Mutating a minibinder against an archaeal L-threonylcarbamoyladenylate synthase

Target sequence: MLIVKGDEEGLKKAAKIVLEGGVIVYPTDTVYGIGCDPYNEEAVKRIIEIKERELKPMPILCSSMEVAKDLIYFSPKGLKLAEIFWPGPLTIVDWLKDNKISILARAGENKLGIRIPDNPLTLKLIQLCGSKLIGTSANKSGLKSPKNSKEVLELLGKDFDLLIDGGDCKYGLPSTVIDLTLNPFRIVREGVIRKEEVMRALV

Starting binder sequence: QHYFEEEGEEEEEEEEEEQEEQRNRRRRELLEYALEYLKKFRKRAEESKDEEYGEEKRRSMIRFVRALLRNILYPGDYDPV

Backbone model:
Amino acid sequence: MLIVKGDEEGLKKAAKIVLEGGVIVYPTDTVYGIGCDPYNEEAVKRIIEIKERELKPMPILCSSMEVAKDLIYFSPKGLKLAEIFWPGPLTIVDWLKDNKISILARAGENKLGIRIPDNPLTLKLIQLCGSKLIGTSANKSGLKSPKNSKEVLELLGKDFDLLIDGGDCKYGLPSTVIDLTLNPFRIVREGVIRKEEVMRALV
Amino acid sequence: QHYFEEEGEEEEEEEEEEQEEQRNRRRRELLEYALEYLKKFRKRAEESKDEEYGEEKRRSMIRFVRALLRNILYPGDYDPV
Repeated sequence: MLIVKGDEEGLKKAAKIVLEGGVIVYPTDTVYGIGCDPYNEEAVKRIIEIKERELKPMPILCSSMEVAKDLIYFSPKGLKLAEIFWPGPLTIVDWLKDNKISILARAGENKLGIRIPDNPLTLKLIQLCGSKLIGTSANKSGLKSPKNSKEVLELLGKDFDLLIDGGDCKYGLPSTVIDLTLNPFRIVREGVIRKEEVMRALV
Repeated sequence: QHYFEEEGEEEEEEEEEEQEEQRNRRRRELLEYALEYLKKFRKRAEESKDEEYGEEKRRSMIRFVRALLRNILYPGDYDPV
């Protein structure tokens, strides 16, 4: 496992590893993420093994609204929430458009959670990785989400290809997740953004 | 009043049918993935005369297939960043 800084050289090295089917750990605005090429089934399977977790859907971080619209069919509520909260700590789940996304990353669902993170380092990394990057928390199942590189080593270990050490995450809590494919729609995880704030934005 | 109750029941039945179809589609896709994975694993084991297809590889395969089957029975929630 290699450790790099979040400078241009480090980000290019990390992106090369991702594009070659490797697994990296990287900072975001919320918590440290573990990620890979979302089209690479073997890489996604490796993340499941590293985290020692049950199969669950994984969000995809993307670099722009244009990319986001290639991944999901946005509902009217989804567009409104994206305009208000992105870049930022809200994961929006809507109906799947890009069916080439790993079935393991989707856990077989015909829907996908996506987010544009509020962190320049993370956005540059995603761009270099081809505009899309798996973004699930960098901890073994059942443990808390890491907010710095020291916690990554404690909560996940070293069984991955590269760690980008970008210091402490701005928020230190995972993103809030809203699932717009459900009727009624549901906030399935309350993270950085309080449920009340999300609901207020939809009025 | 009688009509209000019938209309409400029909909407709930349609929503439940749609949710059930989504659950069944997901189950089918994961099951098909699991079967294809097992076919590939068997083929590699048969083509390999290497004893590396031993205990560790079988254990890893079993853990992974169990993860797929557990999700078919008990879907999980997101672990976002």

All structures and binding outcomes here are computational predictions, not measurements.

1. Problem: The starting binder is our first reference. Its Arg25 grazes target Asn110, while its Tyr78 and Val81, in the tail, pack and hydrogen-bond around target Gly113 and Gly135, respectively. What do R25I, Y78P and V81I do? Solution: The mutant is predicted to bind far more weakly. It has no reliable placement on the target. Proline may distort the tail or isoleucine crowd it, but neither is tested alone.

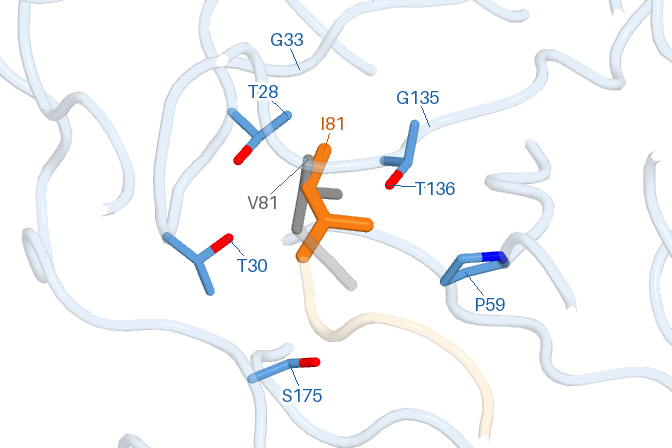
V81I near target Thr30, Gly135 and Ser175, with the old side chain gray, the new one orange and target residues blue. Here and below, any dashes link polar atoms that lie close in one sampled model; the text goes by what most predictions agree on, which may be fewer bonds.

2. Problem: Binder Gln22 rests on target Trp95, Tyr37 lies against target Lys45, and Arg70 forms a salt bridge with target Glu54. How do Q22H, Y37F and R70K fare? Solution: Together they are predicted to be very damaging. No dependable contacts emerge to explain why, although lysine, despite keeping the charge, might lack arginine's reach.

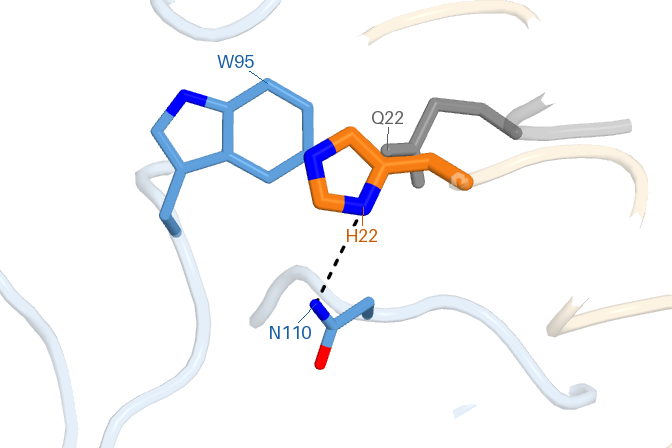
Q22H beside target Trp95 and Asn110.

3. Problem: Binder Arg70 pairs with target Glu54, and binder Asp79 with target Lys51, Arg53 and Lys56. What follows from R70F and D79K? Solution: This mutant is expected to be a much weaker binder. Its position is uncertain, but phenylalanine cannot form a salt bridge, and Lys79 would probably be repelled by the three positive side chains that attract aspartate.

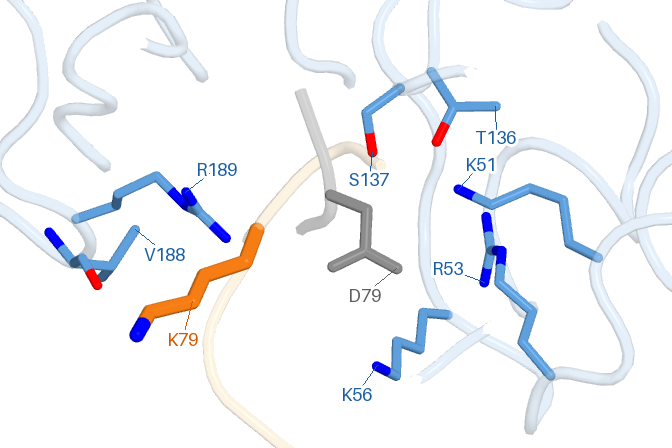
D79K laid onto the reference pose, near target Lys51, Arg53 and Lys56.

4. Problem: Binder Gln22 contacts target Trp95, while binder Ala67 and Leu68 only brush target Leu55 and nearby residues. What happens with Q22L, A67V and L68Y? Solution: The mutant is predicted to bind much more weakly, with no convincing bound arrangement. Larger side chains may not fit along the second helix, though the mutation at 22 could also contribute.

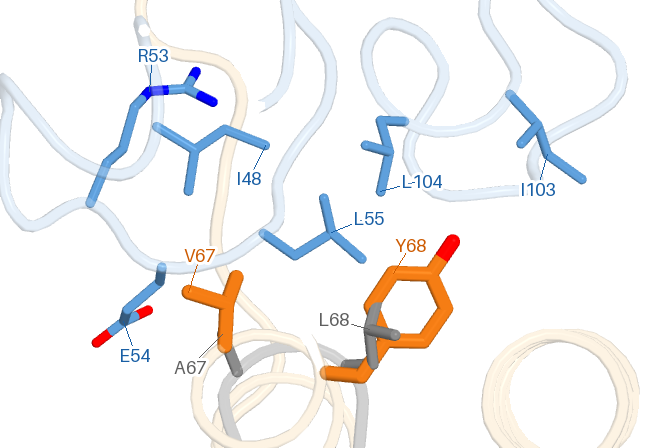
L68Y and A67V near target Glu54, Leu55 and Leu104.

5. Problem: Binder Phe64 lies against target Lys45 and Leu104. Binder Tyr78 covers target Pro57, Met58, Pro59, Val93 and Val177. How does the target receive F64W and Y78W? Solution: The pair is predicted to be severely damaging. The complex cannot be modelled reliably. Both positions remain aromatic, so tryptophan's size or shape may be the difficulty at either site.

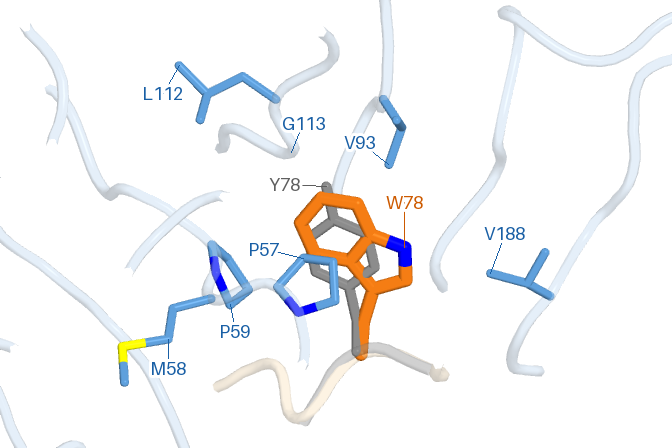
Y78W among target Pro57, Met58, Pro59 and Val93.

6. Problem: Besides that packing, binder Tyr78 hydrogen-bonds to the backbone of target Gly113. What does Y78N do alone? Solution: The result is expected to be a far weaker binder. New contacts cannot be assigned, but short, polar asparagine is probably a poor partner for this largely nonpolar patch.

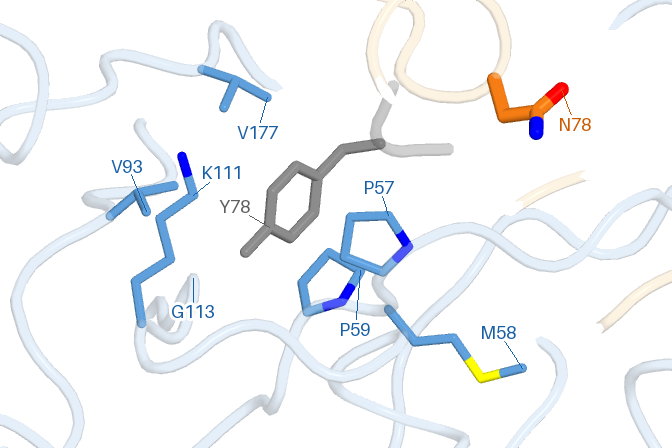
Y78N laid onto the reference pose, near target Pro57, Pro59 and Gly113.

7. Problem: Binder Leu30 nestles among target Leu55, Ile103, Ala107 and Gly108. Binder Glu29 and Ala67 make glancing contacts, including target Ile103 and Glu54, respectively. What about E29D, L30W and A67E? Solution: This mutant is predicted to bind more weakly, and its placement is unclear. Tryptophan may overfill leucine's space, and the new Glu67 may repel target Glu54.

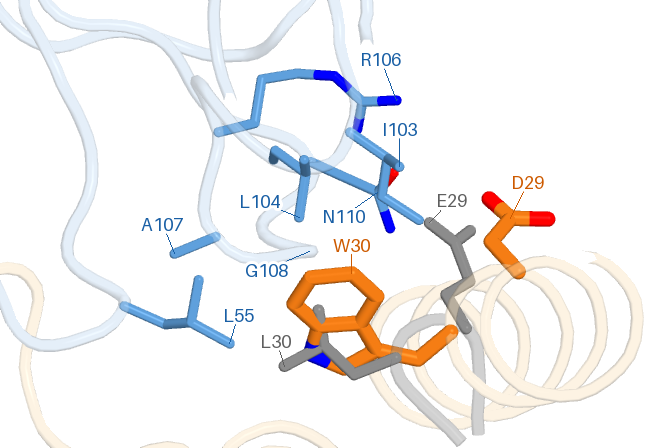
L30W and E29D near target Leu55, Ile103 and Gly108.

8. Problem: Binder Tyr3 has no lasting target contact, and Ser60, in the second helix, just reaches target Glu49. What do Y3S and S60R bring? Solution: They are predicted to be advantageous, and the mutant becomes the reference. Ser3 stays off the interface and Arg60 still only grazes Glu49. Attraction between opposite charges is plausible, but the contacts do not establish the cause.

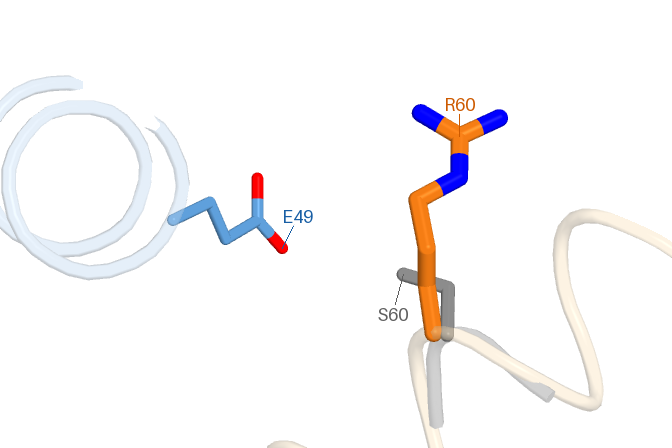
S60R beside target Glu49.

9. Problem: Binder Glu18 has no steady partner, Gly76 skims target residues 55 to 57, and Val81 fits against target Thr28, Val31 and Leu61. How do E18Q, G76S and V81S fare? Solution: The mutant is expected to be a weaker binder. Ser81 hydrogen-bonds instead to target Arg53, Lys56 and Arg189, and binder Asp79 loses its salt bridges to target Lys51 and Arg53. The rearranged tail probably costs binding, but replacing flexible Gly76 could be responsible as readily as replacing valine.

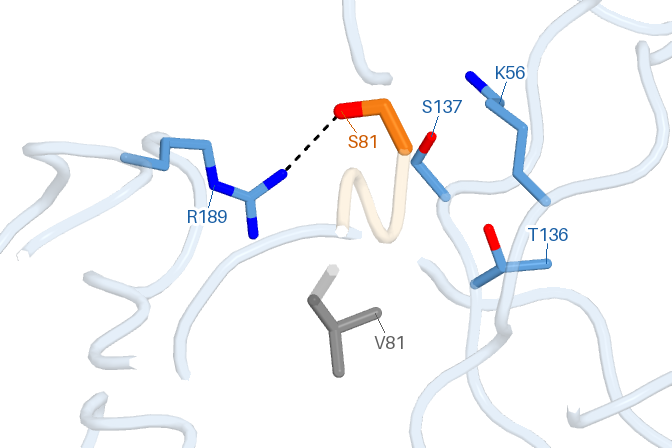
V81S with the old binder laid onto the new pose, near target Lys56 and Arg189.

10. Problem: Binder Glu18 remains unengaged, Tyr78 covers the patch around target Pro57, and Pro80 meets target Val177 and Arg189. What comes of E18Q, Y78I and P80A? Solution: The mutant is predicted to bind more tightly, and all three mutations enter the reference. Gln18 finds no steady contact. Ile78 gives up the hydrogen bond to target Gly113 but packs against Pro57, Met58, Pro59 and Val177. Ala80 touches target Pro59 and hydrogen-bonds through its backbone to target Arg189, while binder Asp77 gains a salt bridge to target Arg186. Smaller nonpolar residues may let the tail settle better, though no single mutation can be credited.

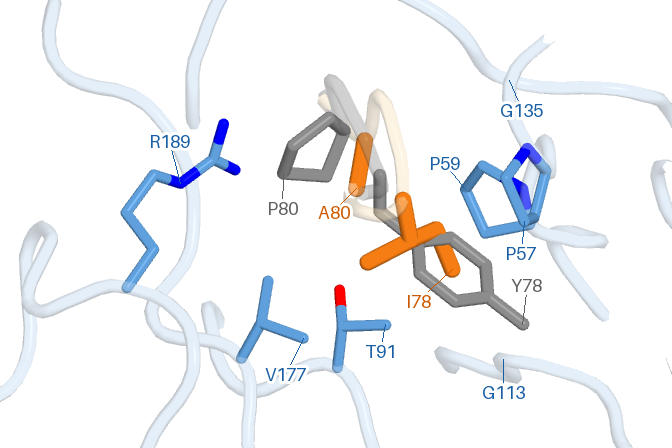
Y78I and P80A near target Pro57, Pro59, Val177 and Arg189.

11. Problem: Binder Asn71, in the second helix, leans on target Leu55 and hydrogen-bonds to its backbone. What does N71G do? Solution: This mutant is expected to be a stronger binder and becomes the reference. Gly71 scarcely meets Leu55, but binder Leu68 now packs against it. Binder Arg26 gains a hydrogen bond to the backbone of target Ala107 and a salt bridge to target Glu109. Removing a side chain may let both helices sit more snugly.

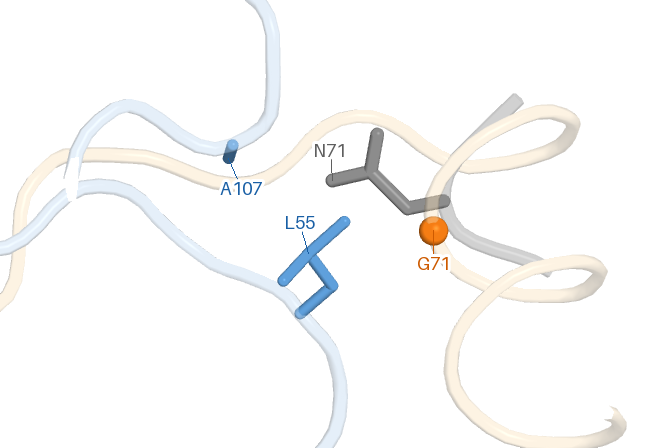
N71G near target Leu55 and Ala107.

12. Problem: Binder Arg26 pairs with target Glu109, Phe64 contacts target Lys45 and Leu104, and Ala80 rests on target Pro59. What follows from R26E, F64H and A80E? Solution: The combination is predicted to be highly damaging and yields no trustworthy complex. Glu26 would face a like charge, and the other mutations put polar groups where nonpolar ones pack, so each could contribute.

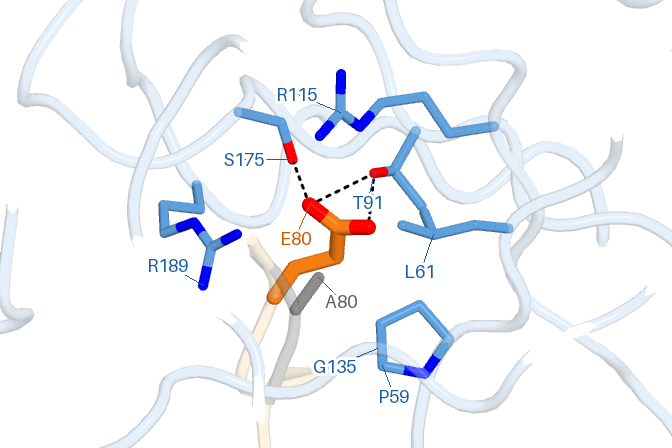
A80E near target Pro59, Leu61 and Arg189.

13. Problem: Binder Leu68 now sits against target Leu55. How does the similarly sized side chain of L68N fare? Solution: The mutant is predicted to bind far more weakly. Its contacts are unresolved, but a polar amide probably cannot replace leucine's hydrophobic packing, and may also destabilize the helix.

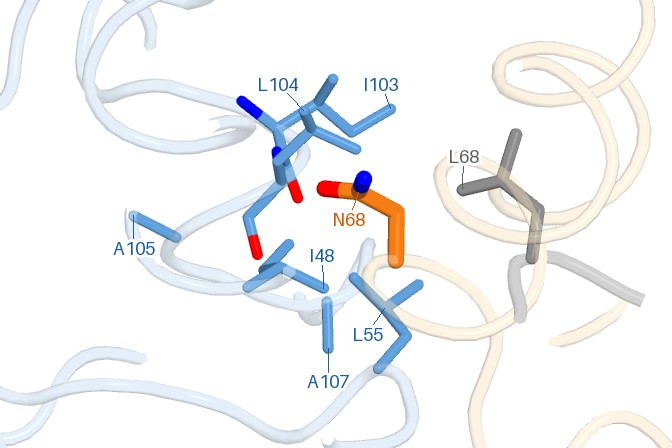
L68N laid onto the reference pose, near target Leu55, Ile103 and Leu104.

14. Problem: Binder Glu15 brushes target Asn183, Tyr37 meets target Lys45, and Ile78 covers target Pro57, Met58 and Pro59. What do E15K, Y37W and I78K produce? Solution: A much weaker binder is expected, with no clear bound position. A charge on the nonpolar patch is a likely cause, consistent with Y78N, though the other mutations may matter.

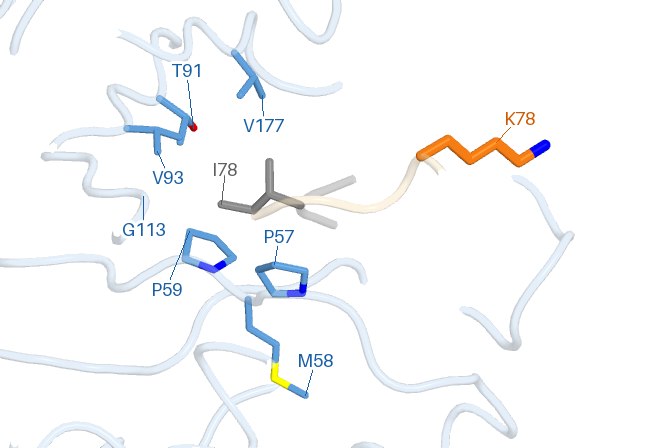
I78K laid onto the reference pose, near target Pro57, Met58, Pro59 and Val177.

15. Problem: Gln1, at the binder's amino terminus, makes no persistent target contact. What is the effect of Q1M? Solution: It is predicted to be tolerated, with binding about unchanged, and is not kept. Met1 also finds no partner, which probably explains the indifference.

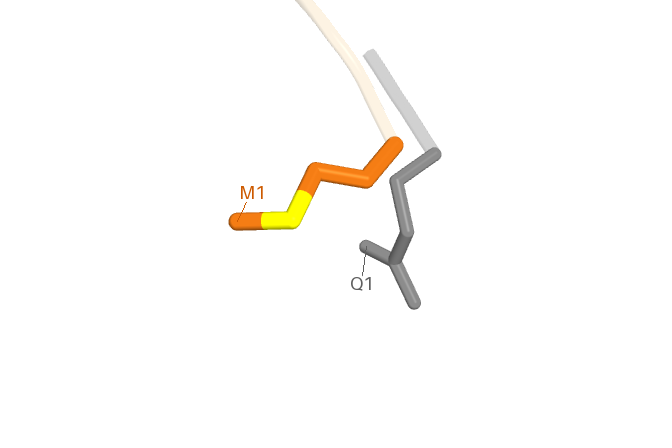
Q1M, with no target residue near enough to draw.

16. Problem: Glu11 lies in the binder's first helix, without steady target contact. What does E11G do? Solution: The mutant is predicted to bind about as tightly as the reference, which stays in place. Gly11 is likewise off the interface. Glycine can loosen a helix, but that seems to matter little here.

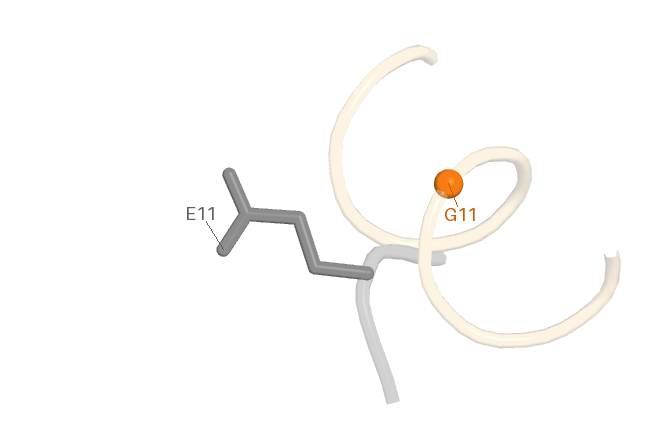
E11G, with no target residue within drawing range.

17. Problem: Binder Phe4 has no steady partner. Val81 packs against target Val31 and Leu61, and its backbone hydrogen-bonds to target Thr30, Gly135 and Ser175. What about F4Y and V81S? Solution: The pair is predicted to be tolerated, with little change, and is not carried forward. Tyr4 stays unengaged. Ser81 keeps those backbone bonds and adds a side-chain bond to Gly135, perhaps offsetting the lost packing. Compared with mutant 9, this suggests that serine's effect depends on the rest of the tail.

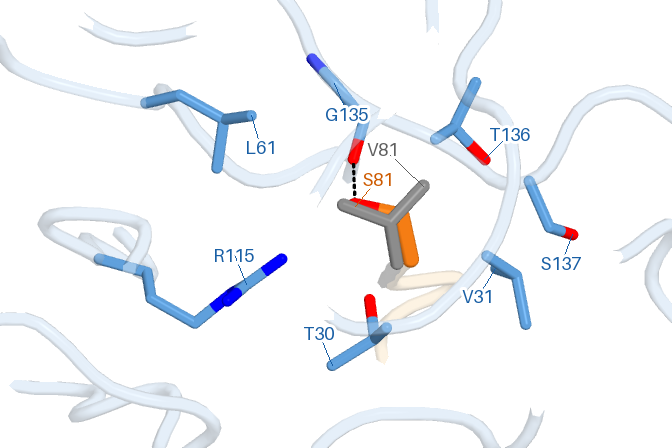
V81S near target Thr30, Val31, Leu61 and Gly135.

18. Problem: Binder Glu29 grazes target Ile103 and Gly108, Phe64 contacts target Lys45 and Leu104, and Val81 sits by target Val31 and Leu61. How do E29K, F64L and V81Y fare? Solution: The mutant is predicted to bind much more weakly. The binder shifts, Lys29 approaches the like charge of target Arg106, and Leu64 misses target Leu104. Tyr81 moves to target Pro57, Val93 and Val177, and binder Asp77 loses its salt bridge. Tyrosine may be too large for valine's site, though the three effects cannot be separated.

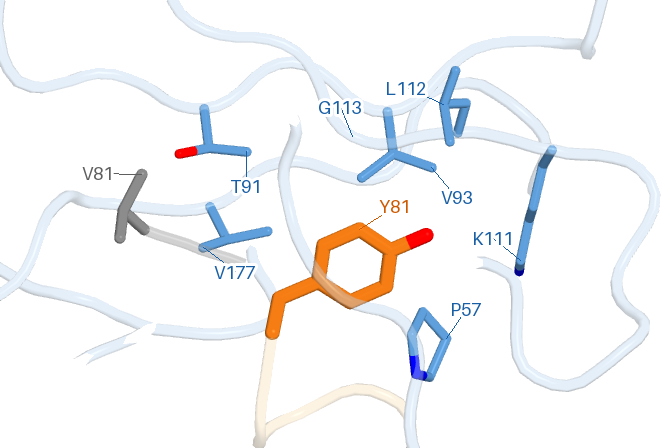
V81Y with the old binder laid onto the new pose, near target Pro57, Val93 and Val177.

The best design is mutant 11, carrying Y3S, E18Q, S60R, N71G, Y78I and P80A. It has a confidently modelled interface and is expected to be a far stronger binder than the start.

Final sequence: QHSFEEEGEEEEEEEEEQQEEQRNRRRRELLEYALEYLKKFRKRAEESKDEEYGEEKRRRMIRFVRALLRGILYPGDIDAV

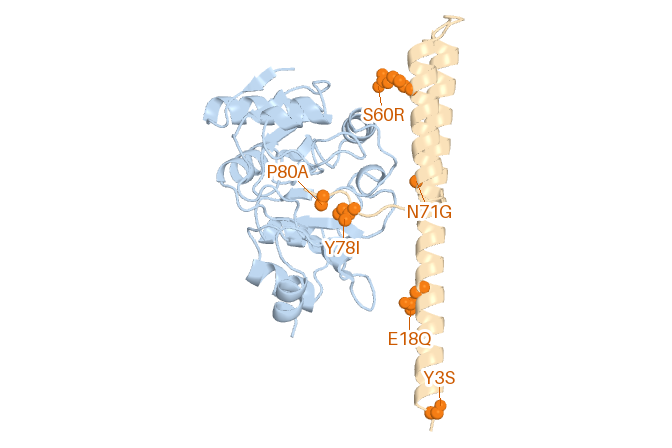
The final complex, with the target pale blue, the binder pale orange and side chains that differ from the start as orange spheres.

In the binder's tail, the predictions favor acidic Asp77 facing target Arg186, and Asp79 facing target Lys51 and Arg53. They favor nonpolar Ile78 together with small Ala80 around target Pro59. Position 81 suits a compact residue whose backbone can reach target Thr30, Gly135 and Ser175: valine or, in the final tail, serine.

On the binder's helices, they favor hydrophobic or aromatic Leu30, Tyr33, Tyr37, Phe64 and Leu68 across target Lys45, Leu55, Ile103 and Leu104, with glycine at binder position 71. Binder Arg26, Arg60 and Arg70 form salt bridges in the final model with target Glu109, Glu49 and Glu54, respectively. The clearest thing to avoid is polar asparagine at binder position 68 or 78. Charge reversals at 26 or 79 and larger aromatic residues at 30, 64, 78 or 81 also look unfavorable, though that evidence comes only from combined mutations.